# Editing a nanobody against a Nitrosopumilus output domain-containing protein

The target, from Nitrososphaerota, possibly one domain of the protein: MASFSVHPEDNIDKAFLAFCIEIVLLRMGMPQYEKVVSKLEKDYKTHIPECDKNPEALKRVLQEIFGDAYGDILNEIKEEIGDVGSKKYYTDFIFAMTK

The starting nanobody: QVQLQESGGGLVQAGGSLRLSCAASGGTSGLKNMAWFRQAPGKAREFAAGINLRDGSTDYEDSVKGRFTISRDNAKNTMYLQMNSLKPEDTAVYYCAASGIVLSNFRTSTSAIYYWGKGTQVTVSS

The two are predicted to dock like this:
């Protein structure tokens, strides 16, 4: 066993980040959520739970679908993350989504 | 599944007033913004007025500022548009719209707006 986290906090943070992203997209509408998931799979062969390792794919998909609303979506994800967002795991993700 | 239903449209003479209503139903707890858009014949749909459901802040297109007032009744999940000093150029179909995120620029972010009503006609005669 060589490729999974050995720290419970890392698993919790990964699950919580994915939850925050998914709840924001679902709040925008089920078809909007489905469009993002489909485009991630089709064009980038990835899924929302893997976005911590590949934030660029998520960024591209959100920009392609939502255009100028991308910044608003990212702000909503930050709001959903909340107080734990000061942890390095989350600040690294947000930095990658902003650059 | 949010559903939006507009009412209050009709025919009115220039200088008159109308009040539009938009009743929201279904999974409304996640809504962050509501807005009115309008579409005149042969023109693109354009933003008229918007409201942030968390803090009540409002935004208006310049052409309606001072004449239109957007408001809400959280107890009834209903948004209103009070339209005063109506002009023939206000003639349009008025659409209620809702978003599960806070939109910083309604004028350019319509691709992020999924929930739309069917529209209500407002006709202002001269």
């Amino acid at each position: 066993m060589a490729s999974f986290s050995v720290h419970p906090e890392d698993n919790i943070d990964k699950a919580f980040l994915a939850f925050c992203i998914e709840i924001v997209l679902l709040r925008m509408g089920m078809p909007q959520y489905e469009k993002v998931v489909s485009k991630l799979e089709k064009d980038y062969k990835t899924h929302i739970p893997e976005c911590d390792k590949n934030p660029e794919a998520l960024k591209r998909v959100l920009q392609e679908i939502f255009g100028d609303a991308y910044g608003d979506i990212l702000n909503e994800i930050k709001e959903e993350i909340g107080d734990v967002g000061s942890k390095k795991y989350y600040t690294d993700f947000i930095f990658a989504m902003t650059k | 599944q949010v559903q939006l239903q507009e009412s209050g449209g009709g025919l009115v003479q220039a200088g008159g007033s109308l009040r539009l209503s938009c009743a929201a139903s279904g999974g409304t707890s996640g809504l962050k913004n509501m807005a009115w858009f309008r579409q005149a014949p042969g023109k693109a749909r354009e933003f008229a007025a918007g409201i942030n459901l968390r803090d009540g802040s409002t935004d208006y297109e310049d052409s309606v500022k001072g004449r239109f007032t957007i408001s809400r009744d959280n107890a009834k999940n209903t948004m209103y548009l009070q339209m005063n000093s109506l002009k023939p150029e206000d003639t349009a179909v008025y659409y209620c719209a809702a978003s599960g995120i806070v939109l910083s620029n309604f004028r350019t972010s319509t691709s992020a707006i999924y929930y739309w009503g069917k529209g209500t006609q407002v006709t202002v005669s001269s």

Numbering is sequential along each chain, not by an antibody scheme. The site is mostly helical, with hydrophobic target residues M28, F66 and I73 near charged R27, D72 and E76. The binder engages it mainly through CDR3: I101 rests against target M28, D72, I73 and E76, S104 hydrogen-bonds to target D72, and Y115 covers target M28. From CDR1, binder K32 forms a salt bridge with target E76, close to the like charge of target R27.

All structures and outcomes here are computed, and none is a laboratory measurement. Each candidate is made from, and compared with, the running best, initially the starting nanobody.

## The charged residues R27, D72 and E76 of the target

The first candidate, K32P with L103V, seems to hurt predicted binding. Proline at binder position 32 gives up the salt bridge to target E76, while position 103 only grazes target D72 with either side chain. A backbone hydrogen bond to target Q32 also passes from binder S111 to A112. The lost charge pair is the likelier cause, though neither edit is tested alone.

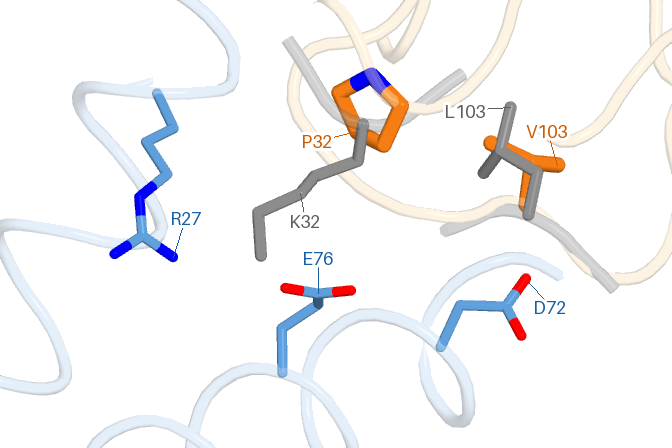
K32P and L103V near target R27, D72 and E76, with old side chains gray, new ones orange and target residues blue. Throughout, dashed lines are the polar contacts of just the one model drawn; the discussion ignores those that don't recur across predictions.

For G100P with S104K, the bottom line is much poorer predicted binding. Proline presses on target R27, which glycine only brushed. Lysine keeps the backbone hydrogen bond to target D72 but loses the one from the serine side chain, and gains no salt bridge despite its charge. Binder Y115 also leaves target M28.

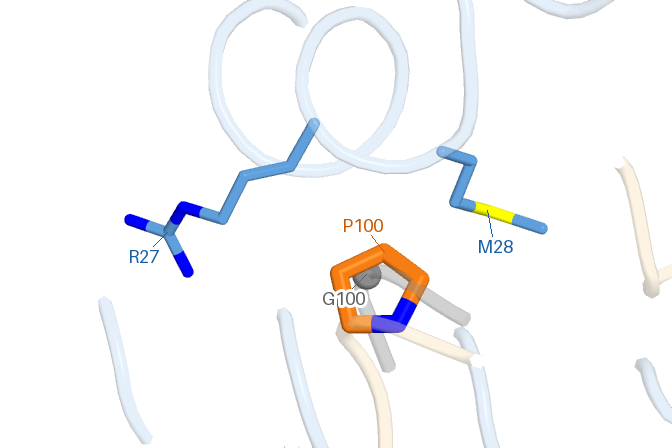
G100P beside target R27 and M28.

With G100R and V102Y, modelled binding worsens. The arginine lies against target R27 and M28, the tyrosine retains valine's backbone hydrogen bond to target E76, and the pose shifts. A long, positive side chain may fit poorly beside another arginine.

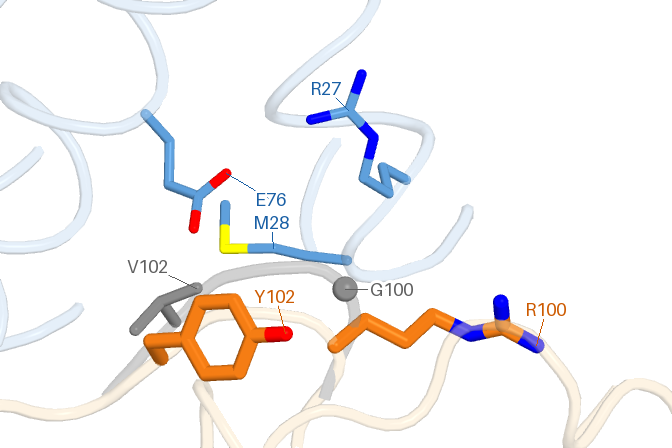
G100R and V102Y with target R27, M28 and E76.

The model says K32H with S104N greatly weakens the interface. The binder can no longer be placed with confidence, so its new contacts are unknown. The edits replace the partners of target E76 and D72 together, and mostly neutral histidine is probably a poor substitute for lysine.

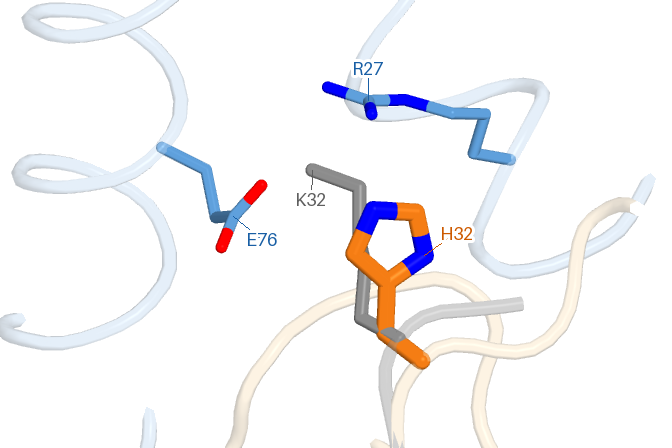
K32H near target R27 and E76.

## CDR3 across target M28 and F66

V102Q with I113V amounts to a predicted improvement and becomes the running best. Glutamine preserves the backbone hydrogen bond to target E76. Valine settles against target M28, whereas isoleucine had no stable partner. Nearby, binder T108 hydrogen-bonds to target D68, T110 meets target F66, and A112 takes over the bond to target Q32. The smaller residue at 113 may let the loop sit more snugly, but the two edits cannot be separated.

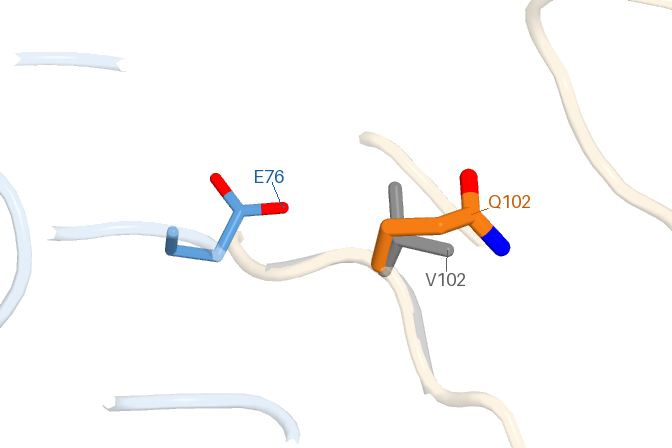
V102Q beside target E76.

G30Q with G100E appears to hurt predicted binding badly. Binder position 30 still only skims target R27. The glutamate rests against that arginine without forming a salt bridge, the pose moves, and binder T110 and A112 lose their packing against target F66. Since both charges have now fared poorly at 100, bulk may matter more than charge.

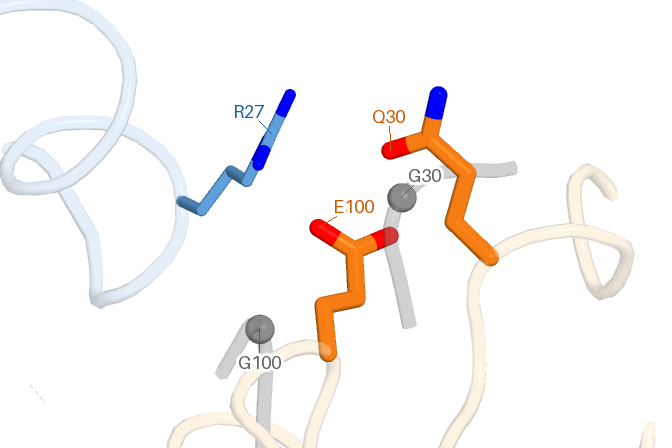
G100E and G30Q near target R27.

The verdict on A112P with Y115H is poorer predicted binding. Proline keeps alanine's contacts with target Q32 and F66. Histidine still hydrogen-bonds to target backbone but loses tyrosine's packing over target M28 and G29, and binder V113 also leaves M28. A smaller, more polar ring probably covers this patch less well.

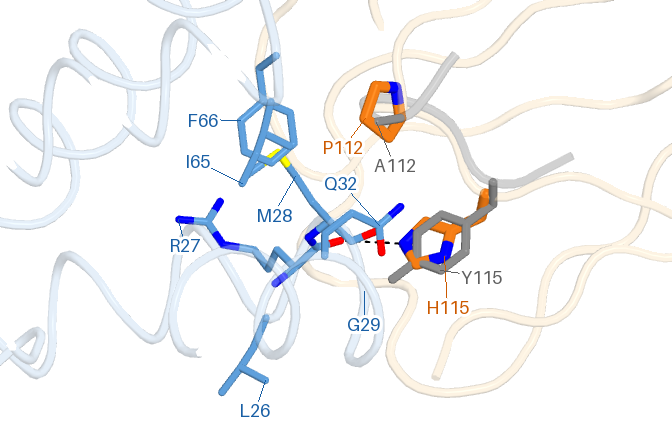
Y115H and A112P with target L26 to G29, Q32, I65 and F66.

When I101N and T110I are combined, modelled binding worsens sharply. No reliable placement emerges. Binder I101 had rested against target M28 and E76, and T110 had hydrogen-bonded to the backbone of target F66. Making a hydrophobic contact polar and removing a bonding hydroxyl could each be costly.

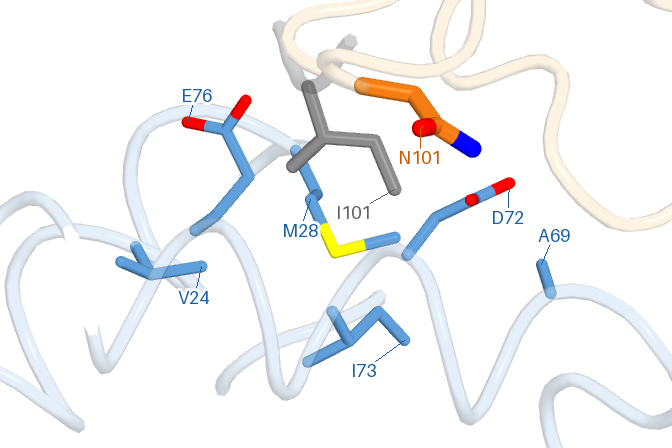
I101N, laid onto the earlier design's pose, among target V24, M28, A69, D72, I73 and E76.

According to the model, G100S with T110S strengthens the interface, and the candidate becomes the running best. S100 hydrogen-bonds to the backbone of target R27 and M28, where glycine made only glancing contact. S110 keeps threonine's hydrogen bond and packing at target F66, and binder K32 no longer sits close to target R27. The new bonds suggest that a small hydroxyl suits position 100, although that edit is not isolated.

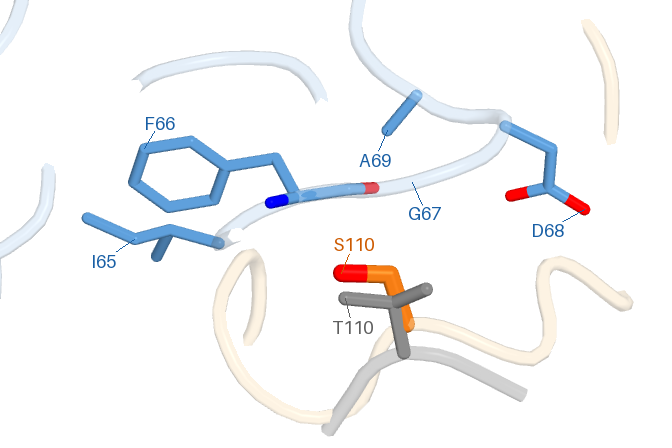
T110S beside target I65 to A69.

## The target's R27 to G29 edge and the neighboring CDR3 loop

S100L with Y115K is a large predicted setback. Leucine still touches target R27 but has no hydroxyl to bond with the backbone there. Lysine finds no lasting contact in place of tyrosine's on target R27, M28 and G29. The pose shifts, and binder I101 loses target D72 and I73.

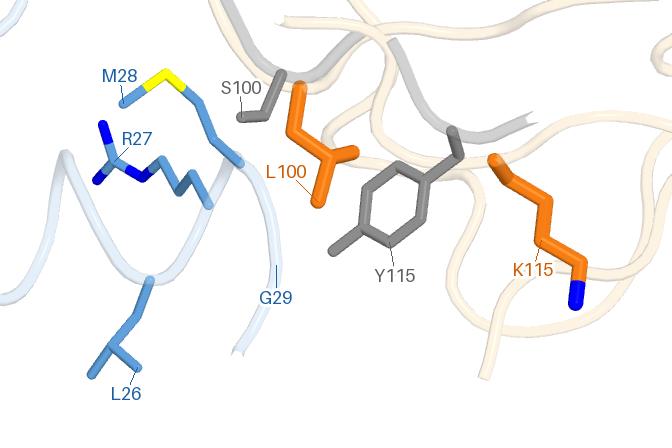
S100L and Y115K with target L26 to G29.

S29F with V113L seems to hurt predicted binding. Binder position 29 has no regular partner before or after. V113 by now rests against target F66, and leucine extends that contact to target A69, but binder S110 loses its hold on F66. The larger side chain may displace its neighbor.

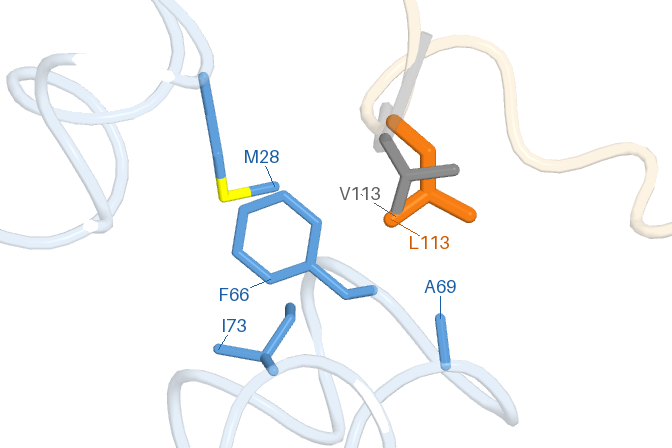
V113L among target M28, F66, A69 and I73.

For K32G with Y115H, the result is much poorer predicted binding. Glycine removes the salt bridge to target E76. Histidine retains a hydrogen bond to the backbone of target M28, but again lacks tyrosine's packing over M28 and G29. Both losses have appeared in earlier weakened candidates and may add up here.

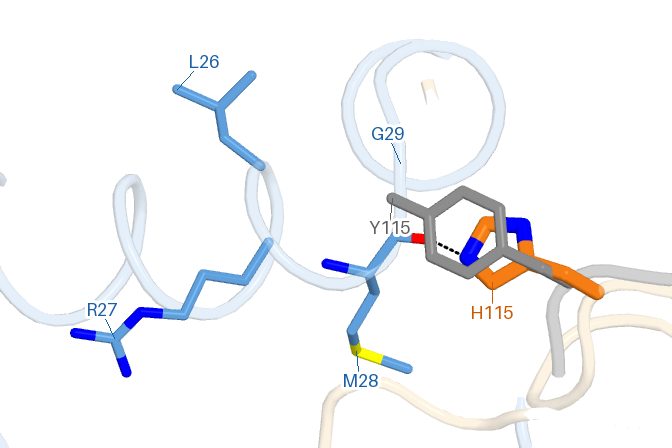
Y115H beside target L26 to G29.

With N105P and Y115F, modelled binding holds roughly level, and the running best is unchanged. Position 105 goes from brushing target D68 and D72 to having no persistent contact. Phenylalanine loses tyrosine's hydrogen bonds to target backbone yet still covers M28 and G29. Set against the histidine candidates, this suggests that the ring's packing matters more than its hydrogen bonds.

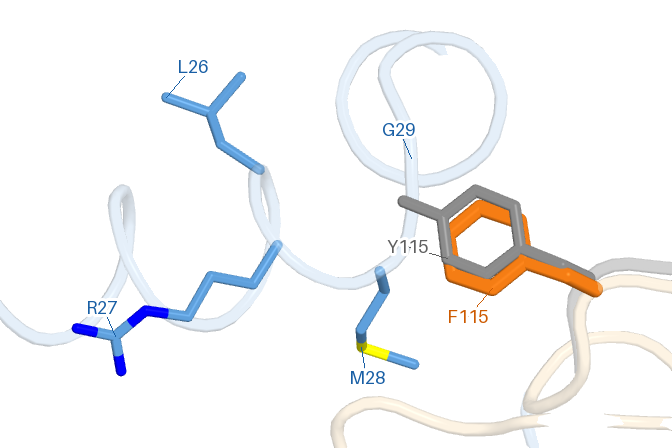
Y115F beside target L26 to G29.

The model says F106L with S111P strengthens the interface, making this the running best. Neither position has a stable target contact before or after. Binder V113 moves from target F66 to A69, and T108 loses its bond to target D68. Proline might stiffen the loop favorably, but the contacts do not explain the gain.

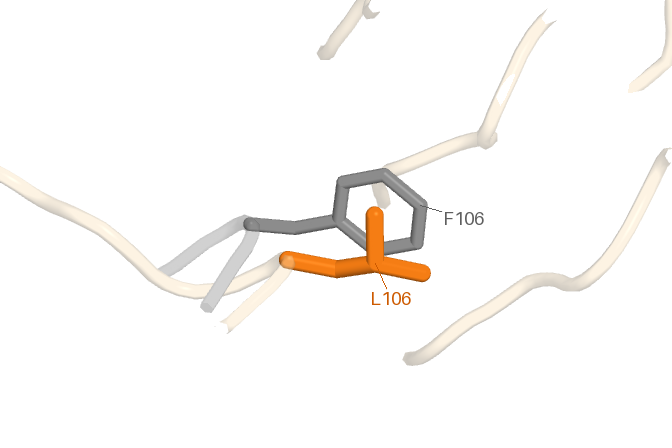
F106L, with no target residue close enough to be drawn.

## Around target E76

S100Q with Q102R is a predicted setback. Arginine keeps the backbone hydrogen bond to target E76 and adds a salt bridge to target E79. Glutamine still touches target R27 but loses serine's bonds to the R27 and M28 backbone, perhaps because it is too long. The added charge pair is not enough to carry the candidate.

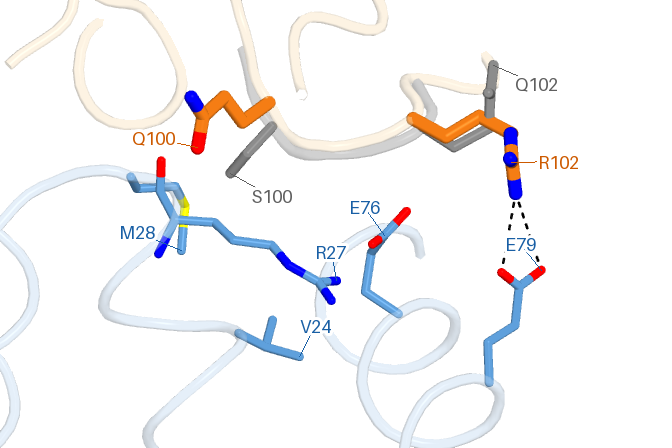
S100Q and Q102R with target V24, R27, M28, E76 and E79.

S100A with I101G appears to hurt predicted binding severely. Alanine is small but cannot make serine's hydrogen bonds. Glycine only grazes target M28 and E76, where isoleucine fitted against M28, D72, I73 and E76. This probably leaves a gap at the center of the interface.

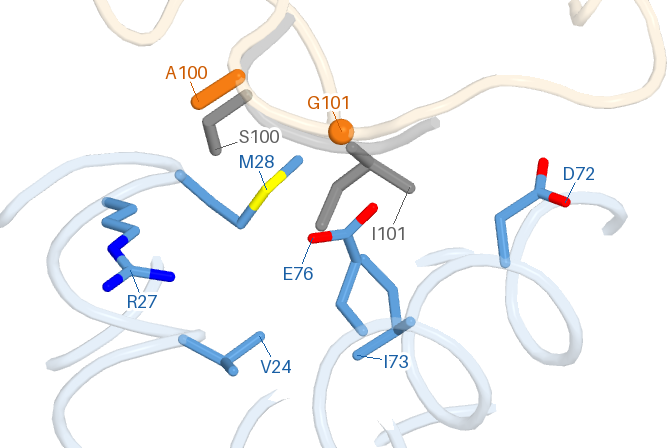
I101G and S100A among target V24, R27, M28, D72, I73 and E76.

The bottom line on K32E with S109T is much poorer predicted binding. Glutamate loses lysine's salt bridge and packing at target E76, which it would be expected to repel. Position 109 touches target D68 only lightly either way, so the charge reversal is the more plausible cause.

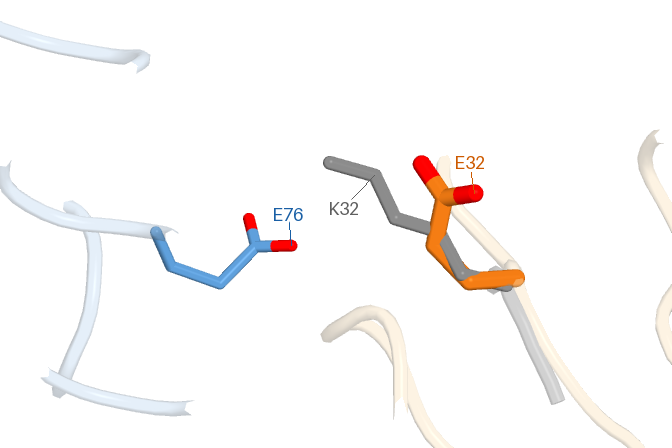
K32E near target E76.

## The interface as a whole

The best design carries G100S, V102Q, F106L, T110S, S111P and I113V. It is predicted to bind far better than the start, with a confidently modelled interface.

Its sequence: QVQLQESGGGLVQAGGSLRLSCAASGGTSGLKNMAWFRQAPGKAREFAAGINLRDGSTDYEDSVKGRFTISRDNAKNTMYLQMNSLKPEDTAVYYCAASSIQLSNLRTSSPAVYYWGKGTQVTVSS

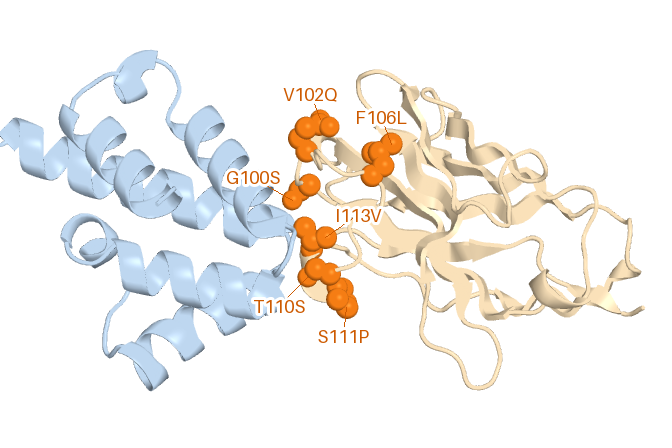
The final complex, with the target pale blue, the binder pale orange and side chains that differ from the start as orange spheres.

Because every candidate pairs two edits, preferences at single positions are inferences. The predictions favor lysine at binder position 32 to pair with target E76, and isoleucine at 101 to fill the surface between target M28, I73 and E76. They favor serine at 100, bonded to the backbone of target R27 and M28, and tyrosine or phenylalanine at 115 over target M28 and G29. Serines at 104 and 110 supply hydrogen bonds to target D72 and the F66 backbone, while compact A112 and V113 fit the hydrophobic patch around target M28, F66 and A69. Position 102 bonds to target E76 through its backbone with every side chain tried.

The predictions disfavor losing the positive charge at binder position 32, placing bulk or proline at 100, making 101 polar or tiny, and putting histidine or lysine at 115.